# Nanobody replacements against a BrnT family toxin

The target, a BrnT family toxin: MFEWDEEKNRSNIRKHGVGFQTAIRIFEGAVLSWVDERAAYGETRYHSIGQIEGIVFLAVIHTDRAGRTRIISARPANRRERKRYDEEIRKRTEP

The starting nanobody, numbered sequentially along the chain: EVQLVESGGGLVQPGGSLRLSCAASGRTFNTILIGWYRQAPGKGRELVAGINIAISRTGYADSVKGRFTISRDNAKNTLYLQMNSLRPEDTAVYYCAFGDTAVGGFGPSEFDYWGQGTLVTVSS

Predicted complex (target, then binder):
Amino acid sequence: MFEWDEEKNRSNIRKHGVGFQTAIRIFEGAVLSWVDERAAYGETRYHSIGQIEGIVFLAVIHTDRAGRTRIISARPANRRERKRYDEEIRKRTEP
Amino acid sequence: EVQLVESGGGLVQPGGSLRLSCAASGRTFNTILIGWYRQAPGKGRELVAGINIAISRTGYADSVKGRFTISRDNAKNTLYLQMNSLRPEDTAVYYCAFGDTAVGGFGPSEFDYWGQGTLVTVSS
């Protein structure tokens, strides 16, 4: 279950060209996730990298709110993030 | 490093219940994947249940759905497995496991740290 603040969604579209409804599609496939160690006190944030339709890579910041995934921000993944995603997928799918 | 210690195993009659605990110590603030595996005599290790904390996804092996419940207590760094309606085929060594990154499901390669295991025997 996903949730977000609609004002943050609109701001994210203006800043990054990515809407949260589109961004959550990365969770339909393989998603590389880890803790964002720069998270604010009292809230753990997660960094997730995934693909939409095998073409568009997105980097999504999100947190857990009572078992729901709250989307904080989303943007196109950079080259380092795409490379890390490819390497981690390769490690887990190669014999 | 993360260290995991399971407890709560023992002998139980068929139809009974048991609650396993996994105490985690060390640098656990990076953990996003947690789970329980088991290994019956003469068999390979198999997933029992897992949680991907980052995306709030919980999974169970088909053989335990409806009988077992995985949960965690964030305040105590403790993972639990509530096992109800136990059957002789649930007899195994149960391991808890933690992972700092996750791609895909709950396969063993997703986990970085493993406990030593606790024996559960279901017998009359």
């Amino acid at each position: 279950m996903f949730e977000w603040d609609e004002e943050k969604n609109r701001s994210n579209i203006r800043k990054h060209g990515v809407g949260f409804q589109t961004a959550i599609r990365i969770f339909e496939g393989a998603v590389l996730s880890w803790v964002d160690e720069r998270a604010a006190y009292g809230e753990t944030r997660y960094h997730s990298i995934g693909q939409i339709e095998g073409i568009v890579f997105l980097a999504v910041i999100h947190t857990d709110r009572a078992g729901r995934t709250r989307i904080i921000s989303a943007r196109p993944a950079n080259r380092r993030e795409r490379k890390r995603y490819d390497e981690e997928i390769r490690k887990r799918t190669e014999p | 490093e993360v260290q995991l210690v399971e407890s709560g195993g023992g002998l139980v009659q068929p139809g009974g219940s048991l609650r396993l605990s996994c105490a985690a110590s060390g640098r656990t603030f990076n953990t996003i994947l947690i789970g329980w595996y088991r290994q019956a005599p003469g068999k390979g290790r198999e997933l029992v249940a897992g949680i991907n904390i980052a995306i709030s996804r919980t999974g169970y092996a088909d053989s335990v759905k409806g009988r077992f419940t995985i949960s965690r207590d964030n305040a105590k760094n403790t993972l639990y497995l509530q096992m109800n309606s136990l059957r002789p085929e649930d007899t195994a060594v149960y391991y808890c496991a933690f992972g700092d990154t996750a791609v895909g499901g709950f396969g063993p390669s997703e986990f970085d740290y493993w406990g030593q295991g606790t024996l559960v025997t279901v017998s009359s």

All structures and binding effects described here are computed predictions, not measurements.

## I32V/I55G/V103L

What does one replacement in each CDR do to the starting design?

Prediction: Computed binding goes down, with no reliable pose. Originally, binder I32 rests on target S33, W34 and Y46, binder I55 on target F27, and binder V103 on target L32, E88, I89 and R92. Shrinking or enlarging these hydrophobic side chains may spoil their fit.

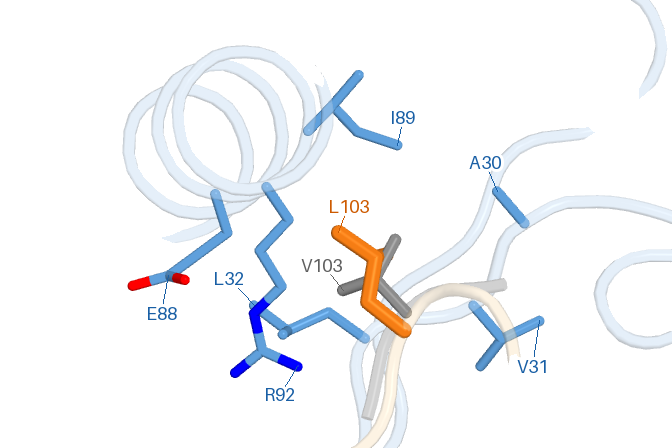
V103L near target L32, E88, I89 and R92, with the old side chain gray, the new one orange and target residues blue. Dashes in these pictures mark polar contacts in a single prediction; a bond that most other predictions lack is treated as absent in the text.

## R27Y/T31M/I32T/V103Y

How do three CDR1 replacements fare alongside a CDR3 tyrosine?

Prediction: The modelled interface deteriorates sharply, and the pose is uncertain. Binder R27 and T31 only graze the target beforehand, so likelier causes are polar threonine at 32 and bulky tyrosine at 103, both well-packed positions.

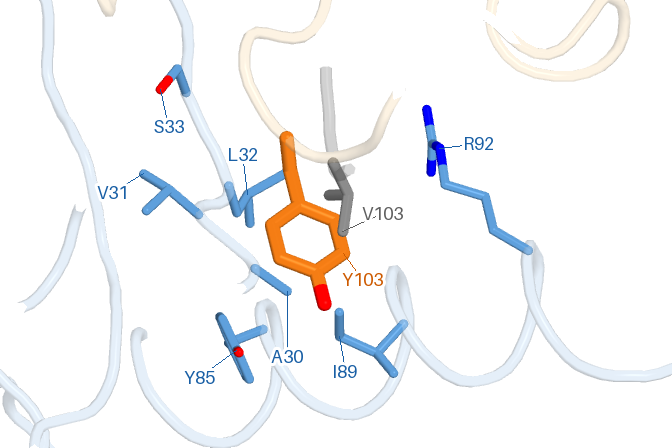
V103Y, overlaid on the earlier pose, near target L32, I89 and R92.

## N30P/I55F/A102G/S109G

What comes of a proline, a phenylalanine and two glycines?

Prediction: The design ranks worse. Binder F55 reaches target V31 as well as F27, but binder P30 loses asparagine's hydrogen bond to target E37. Binder G102 keeps the backbone bond to target S33, though the glycines may loosen CDR3.

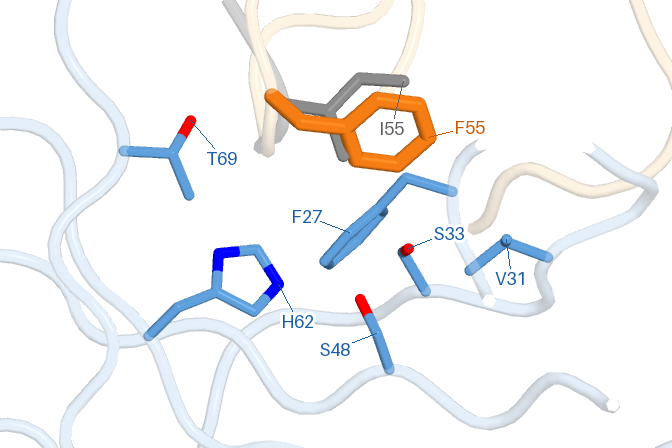
I55F near target F27 and V31.

## N30Y/I32F/T101I/E110Y

Do larger, more hydrophobic side chains suit CDR1 and CDR3?

Prediction: The predicted loss is large, and no dependable pose emerges. The replacements remove the groups that bond binder N30 to target E37, and binder T101 and E110 to target R92. Binder F32 may also crowd the target's strands.

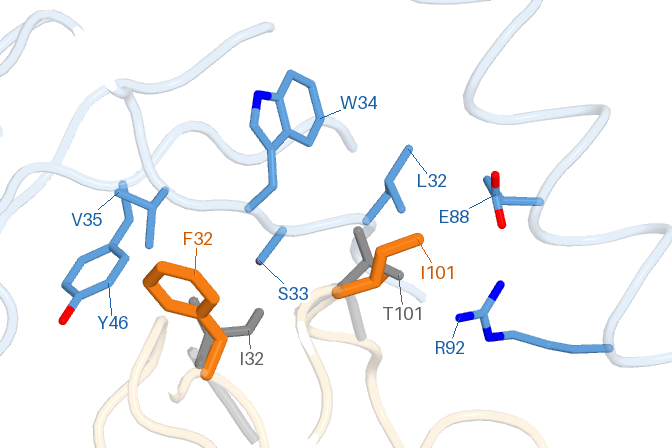
T101I and I32F, overlaid on the earlier pose, near target L32, W34, Y46 and R92.

## S56Q/T101V/S109R

What happens when three small hydroxyl side chains go?

Prediction: Computed binding goes up, making this the working design. Binder V101 trades a hydrogen bond to target R92 for hydrophobic packing on target L32. Where serine hardly reached, binder R109 lies along target R92, E94 and P95 and bonds to the E94 backbone. Binder Q56 retains the bond to target D64 and adds contact with G67. Together these seem to outweigh binder E110's lost salt bridge to target R92.

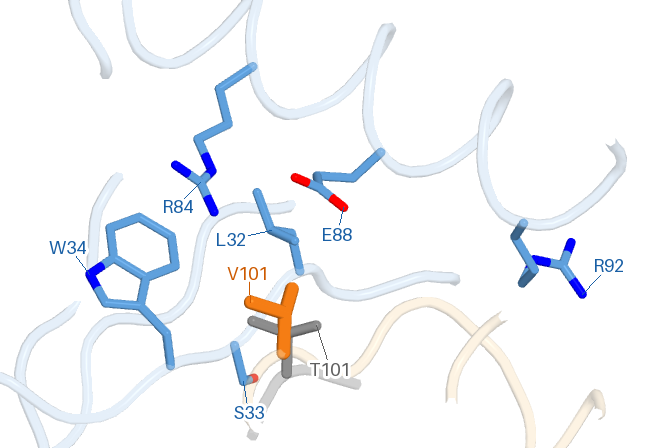
T101V near target L32 and R92.

## V101L/A102S/V103N/G104L

How does CDR3 take four consecutive replacements?

Prediction: Predicted affinity decreases steeply. Binder L101 and L104 reach target W34 and A30, but polar N103 gives up valine's packing on target E88 and R92 while gaining a backbone bond to V31. Binder R109 and E110 also lose packing, suggesting a weaker hold on the target's helix.

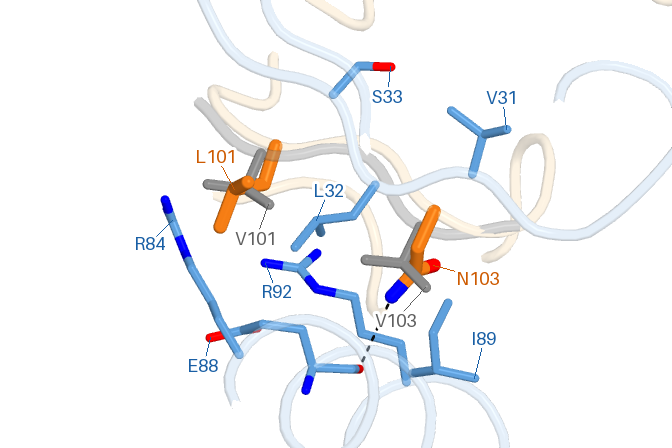
V103N and V101L near target V31, L32, I89 and R92.

## F29W/V101I

Does modest extra bulk in CDR1 and CDR3 matter?

Prediction: Computed binding holds about level, so the working design stays. Binder W29, like phenylalanine, only skims target V35. Binder I101 packs against target R92 instead of L32, apparently an even exchange.

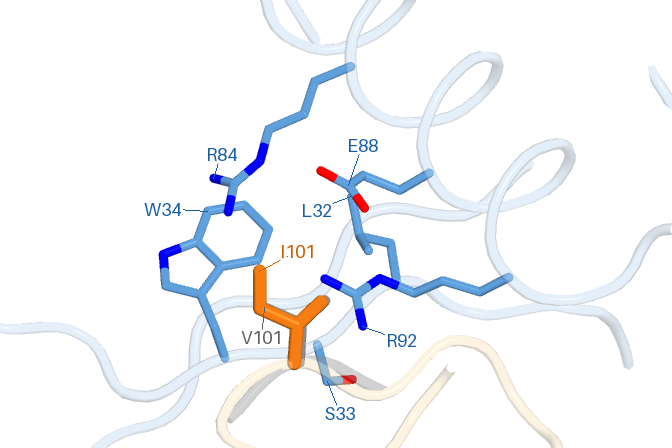
V101I near target L32 and R92.

## F29L/A54N/D100H/A102I

What if two alanines grow while positions 29 and 100 also change?

Prediction: The modelled interface deteriorates. Binder N54 adds a hydrogen bond to target S33, and binder I102 packs there, while L29 and H100 stay peripheral. Binder R57 loses its bond to the target F27 backbone and binder R109 its packing on target E94, which may outweigh new bonds to target R92.

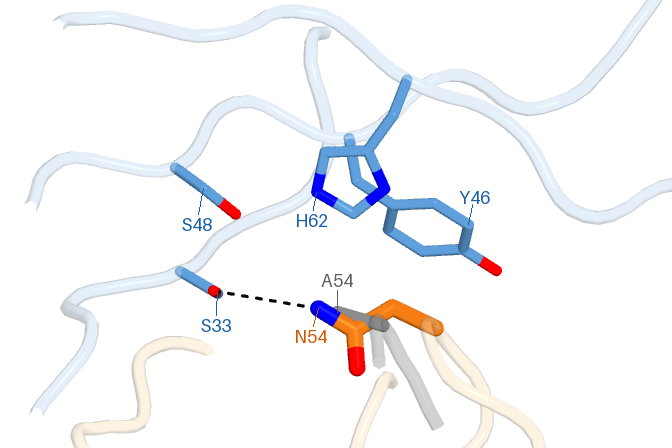
A54N near target S33, Y46 and H62.

## N30G/I32V/A54P/Q56S

How do three smaller residues and a CDR2 proline fare?

Prediction: Predicted affinity increases, and this becomes the working design. Binder P54 covers target S33 as well as Y46, and its ring may stiffen CDR2. Binder V32 shifts from target S33 to W34, keeping Y46, and binder F29 settles on target V35. The restored binder S56 still bonds to target D64, while G30 remains marginal. No single replacement can be credited.

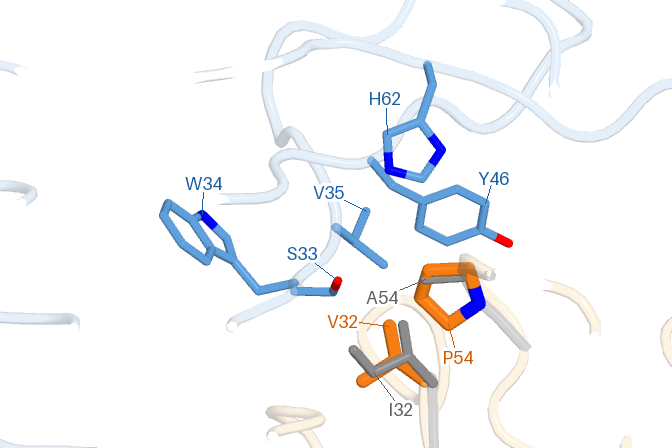
I32V and A54P near target S33, W34 and Y46.

## P54S/A102F/R109G

What follows from serine in CDR2, with phenylalanine and glycine in CDR3?

Prediction: The design ranks far worse and cannot be placed reliably. The binder loses the proline that sits on target S33 and Y46 and the arginine that grips target K91, R92 and E94. Binder F102 may also be too large beside target S33.

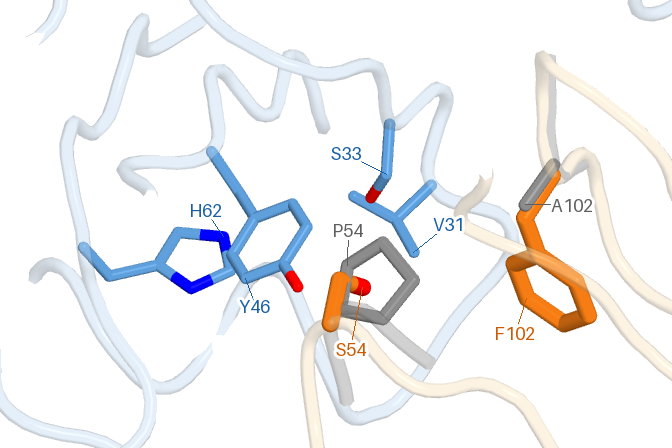
P54S and A102F near target S33 and Y46.

## G30D/R109M/E110K

How does rearranging the binder's charges play out?

Prediction: Computed binding goes down. Binder M109 has no stable contact, lacking the guanidinium that can bond to the target's K91 and E94 backbone. Binder K110 still touches target R92 but loses the backbone bond, possibly through charge repulsion. Binder D30 stays at the margin.

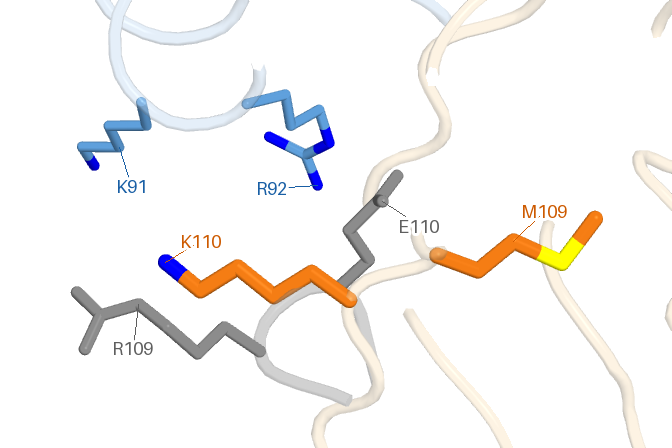
R109M and E110K near target K91 and R92, with the old binder overlaid on the new pose.

## F29S/E110A

What does trimming a phenylalanine and a glutamate do?

Prediction: The modelled interface improves, and both replacements join the working design. Binder A110 keeps the backbone bond to target R92, which needs no glutamate. Yet packing on target V35 and R92 thins, and binder S56 lets go of target D64, so the contacts do not explain the gain.

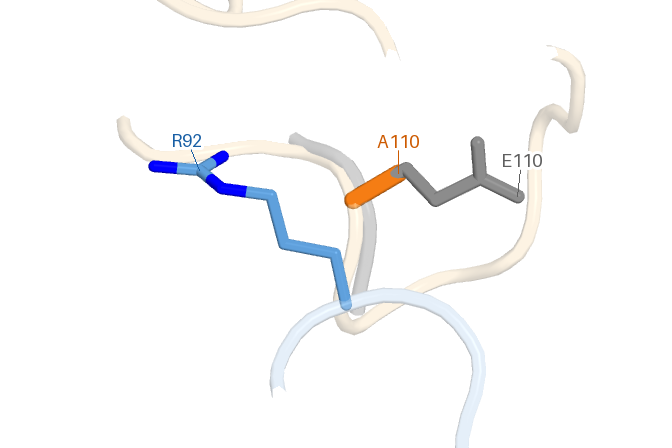
E110A near target R92.

## A102S/G105N/G107R

Does CDR3 respond to three polar replacements?

Prediction: The ranking is essentially unchanged, and the working design is kept. Binder N105 and R107 bond to the backbone of target R92 and T93, respectively, where the glycines had no lasting contact. Binder S102 preserves the backbone bond to target S33. The extra bonds bring no net benefit.

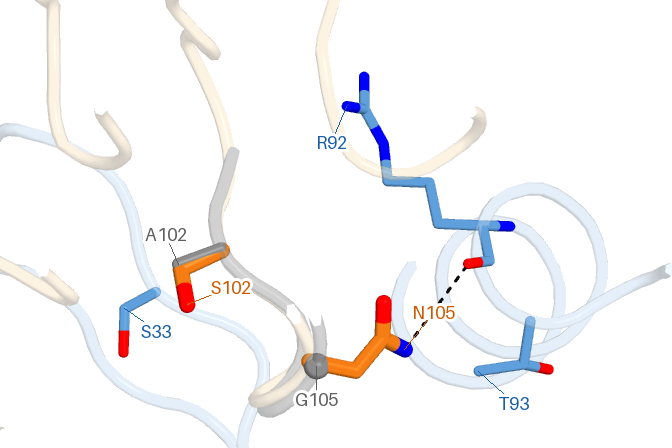
A102S and G105N near target S33, R92 and T93.

## A102S/G107R

What do these two do without G105N?

Prediction: Predicted affinity decreases against the working design. Binder S102 and R107 still bond to target S33 and T93. Since only G105N separates this design from the previous one, that asparagine appears to offset the pair's cost, perhaps through its bond to target R92.

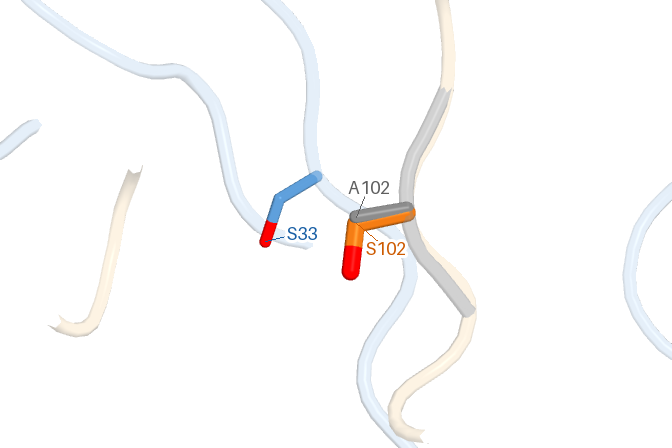
A102S near target S33.

## I53L/G107R

And if G107R is paired with a CDR2 leucine?

Prediction: This brings a predicted loss. Binder L53, like isoleucine, merely brushes target Y46, and binder R107 again bonds to target T93. The contacts show no clear cause, though the loop may need glycine's flexibility at 107.

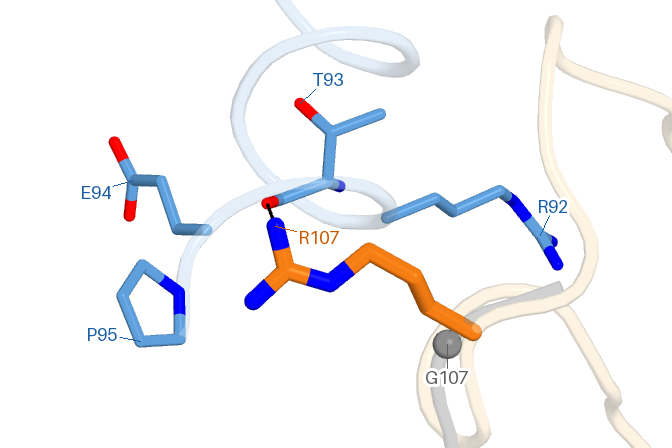
G107R near target R92, T93 and E94.

## V32F/R57Y/R109P

How does a ring-bearing residue in each CDR fare?

Prediction: Computed binding drops heavily, leaving the pose in doubt. Binder F32 may overfill valine's place against target W34 and Y46. The binder also loses R57, which bonds to the target F27 backbone, and R109, which lies along target R92 and E94.

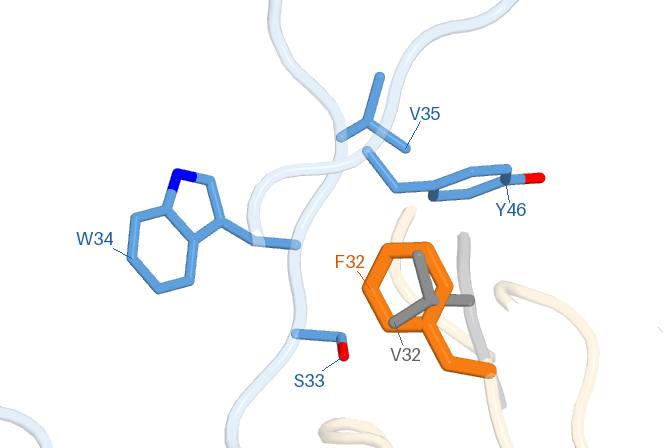
V32F near target W34 and Y46.

## G30R/P54T/R109Y

What about arginine in CDR1, threonine in CDR2 and tyrosine in CDR3?

Prediction: The design ranks worse. Binder R30 forms a salt bridge with target E37, binder T54 adds a backbone bond to target H62, and binder Y109 keeps arginine's packing partners. Contacts leave the loss unexplained; proline's rigidity or the charge at 109 may matter.

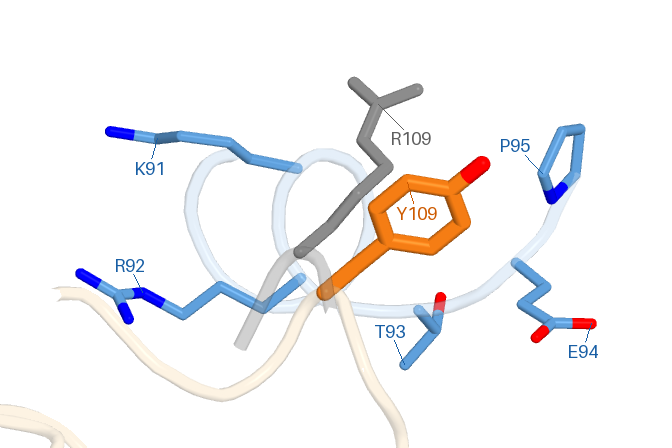
R109Y near target R92 and E94.

## The resulting nanobody

The best design carries F29S/N30G/I32V/A54P/T101V/S109R/E110A. It ranks far better than the start, and its modelled interface is confident.

Its sequence: EVQLVESGGGLVQPGGSLRLSCAASGRTSGTVLIGWYRQAPGKGRELVAGINIPISRTGYADSVKGRFTISRDNAKNTLYLQMNSLRPEDTAVYYCAFGDVAVGGFGPRAFDYWGQGTLVTVSS

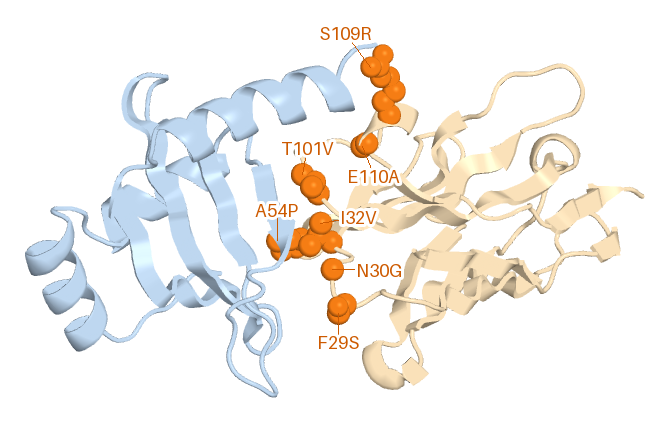
The whole complex, with the target pale blue, the binder pale orange and side chains differing from the start as orange spheres.

## What does this target want from a binder?

The predictions favor compact hydrophobic residues on the target's strands: binder V32 against W34 and Y46, binder P54 against S33 and Y46, and binder V101 against L32. Alanine at binder 102 suffices for the backbone bond to target S33. Binder I55 and R57 hold target F27 by packing and a hydrogen bond, respectively.

Target R92 is the other hub. Binder V101, V103 and R109 pack around it, A110 bonds to it through the backbone, and D112 supplies a salt bridge. Binder V103 also covers target I89 and T93, and binder R109 reaches target E94. Small residues serve at binder 29 and 30.

The predictions disfavor phenylalanine at binder 32, arginine at 107, and replacing V103, P54 or R109, although each was tested only alongside other replacements. Added hydrogen bonds or salt bridges do not reliably raise predicted affinity.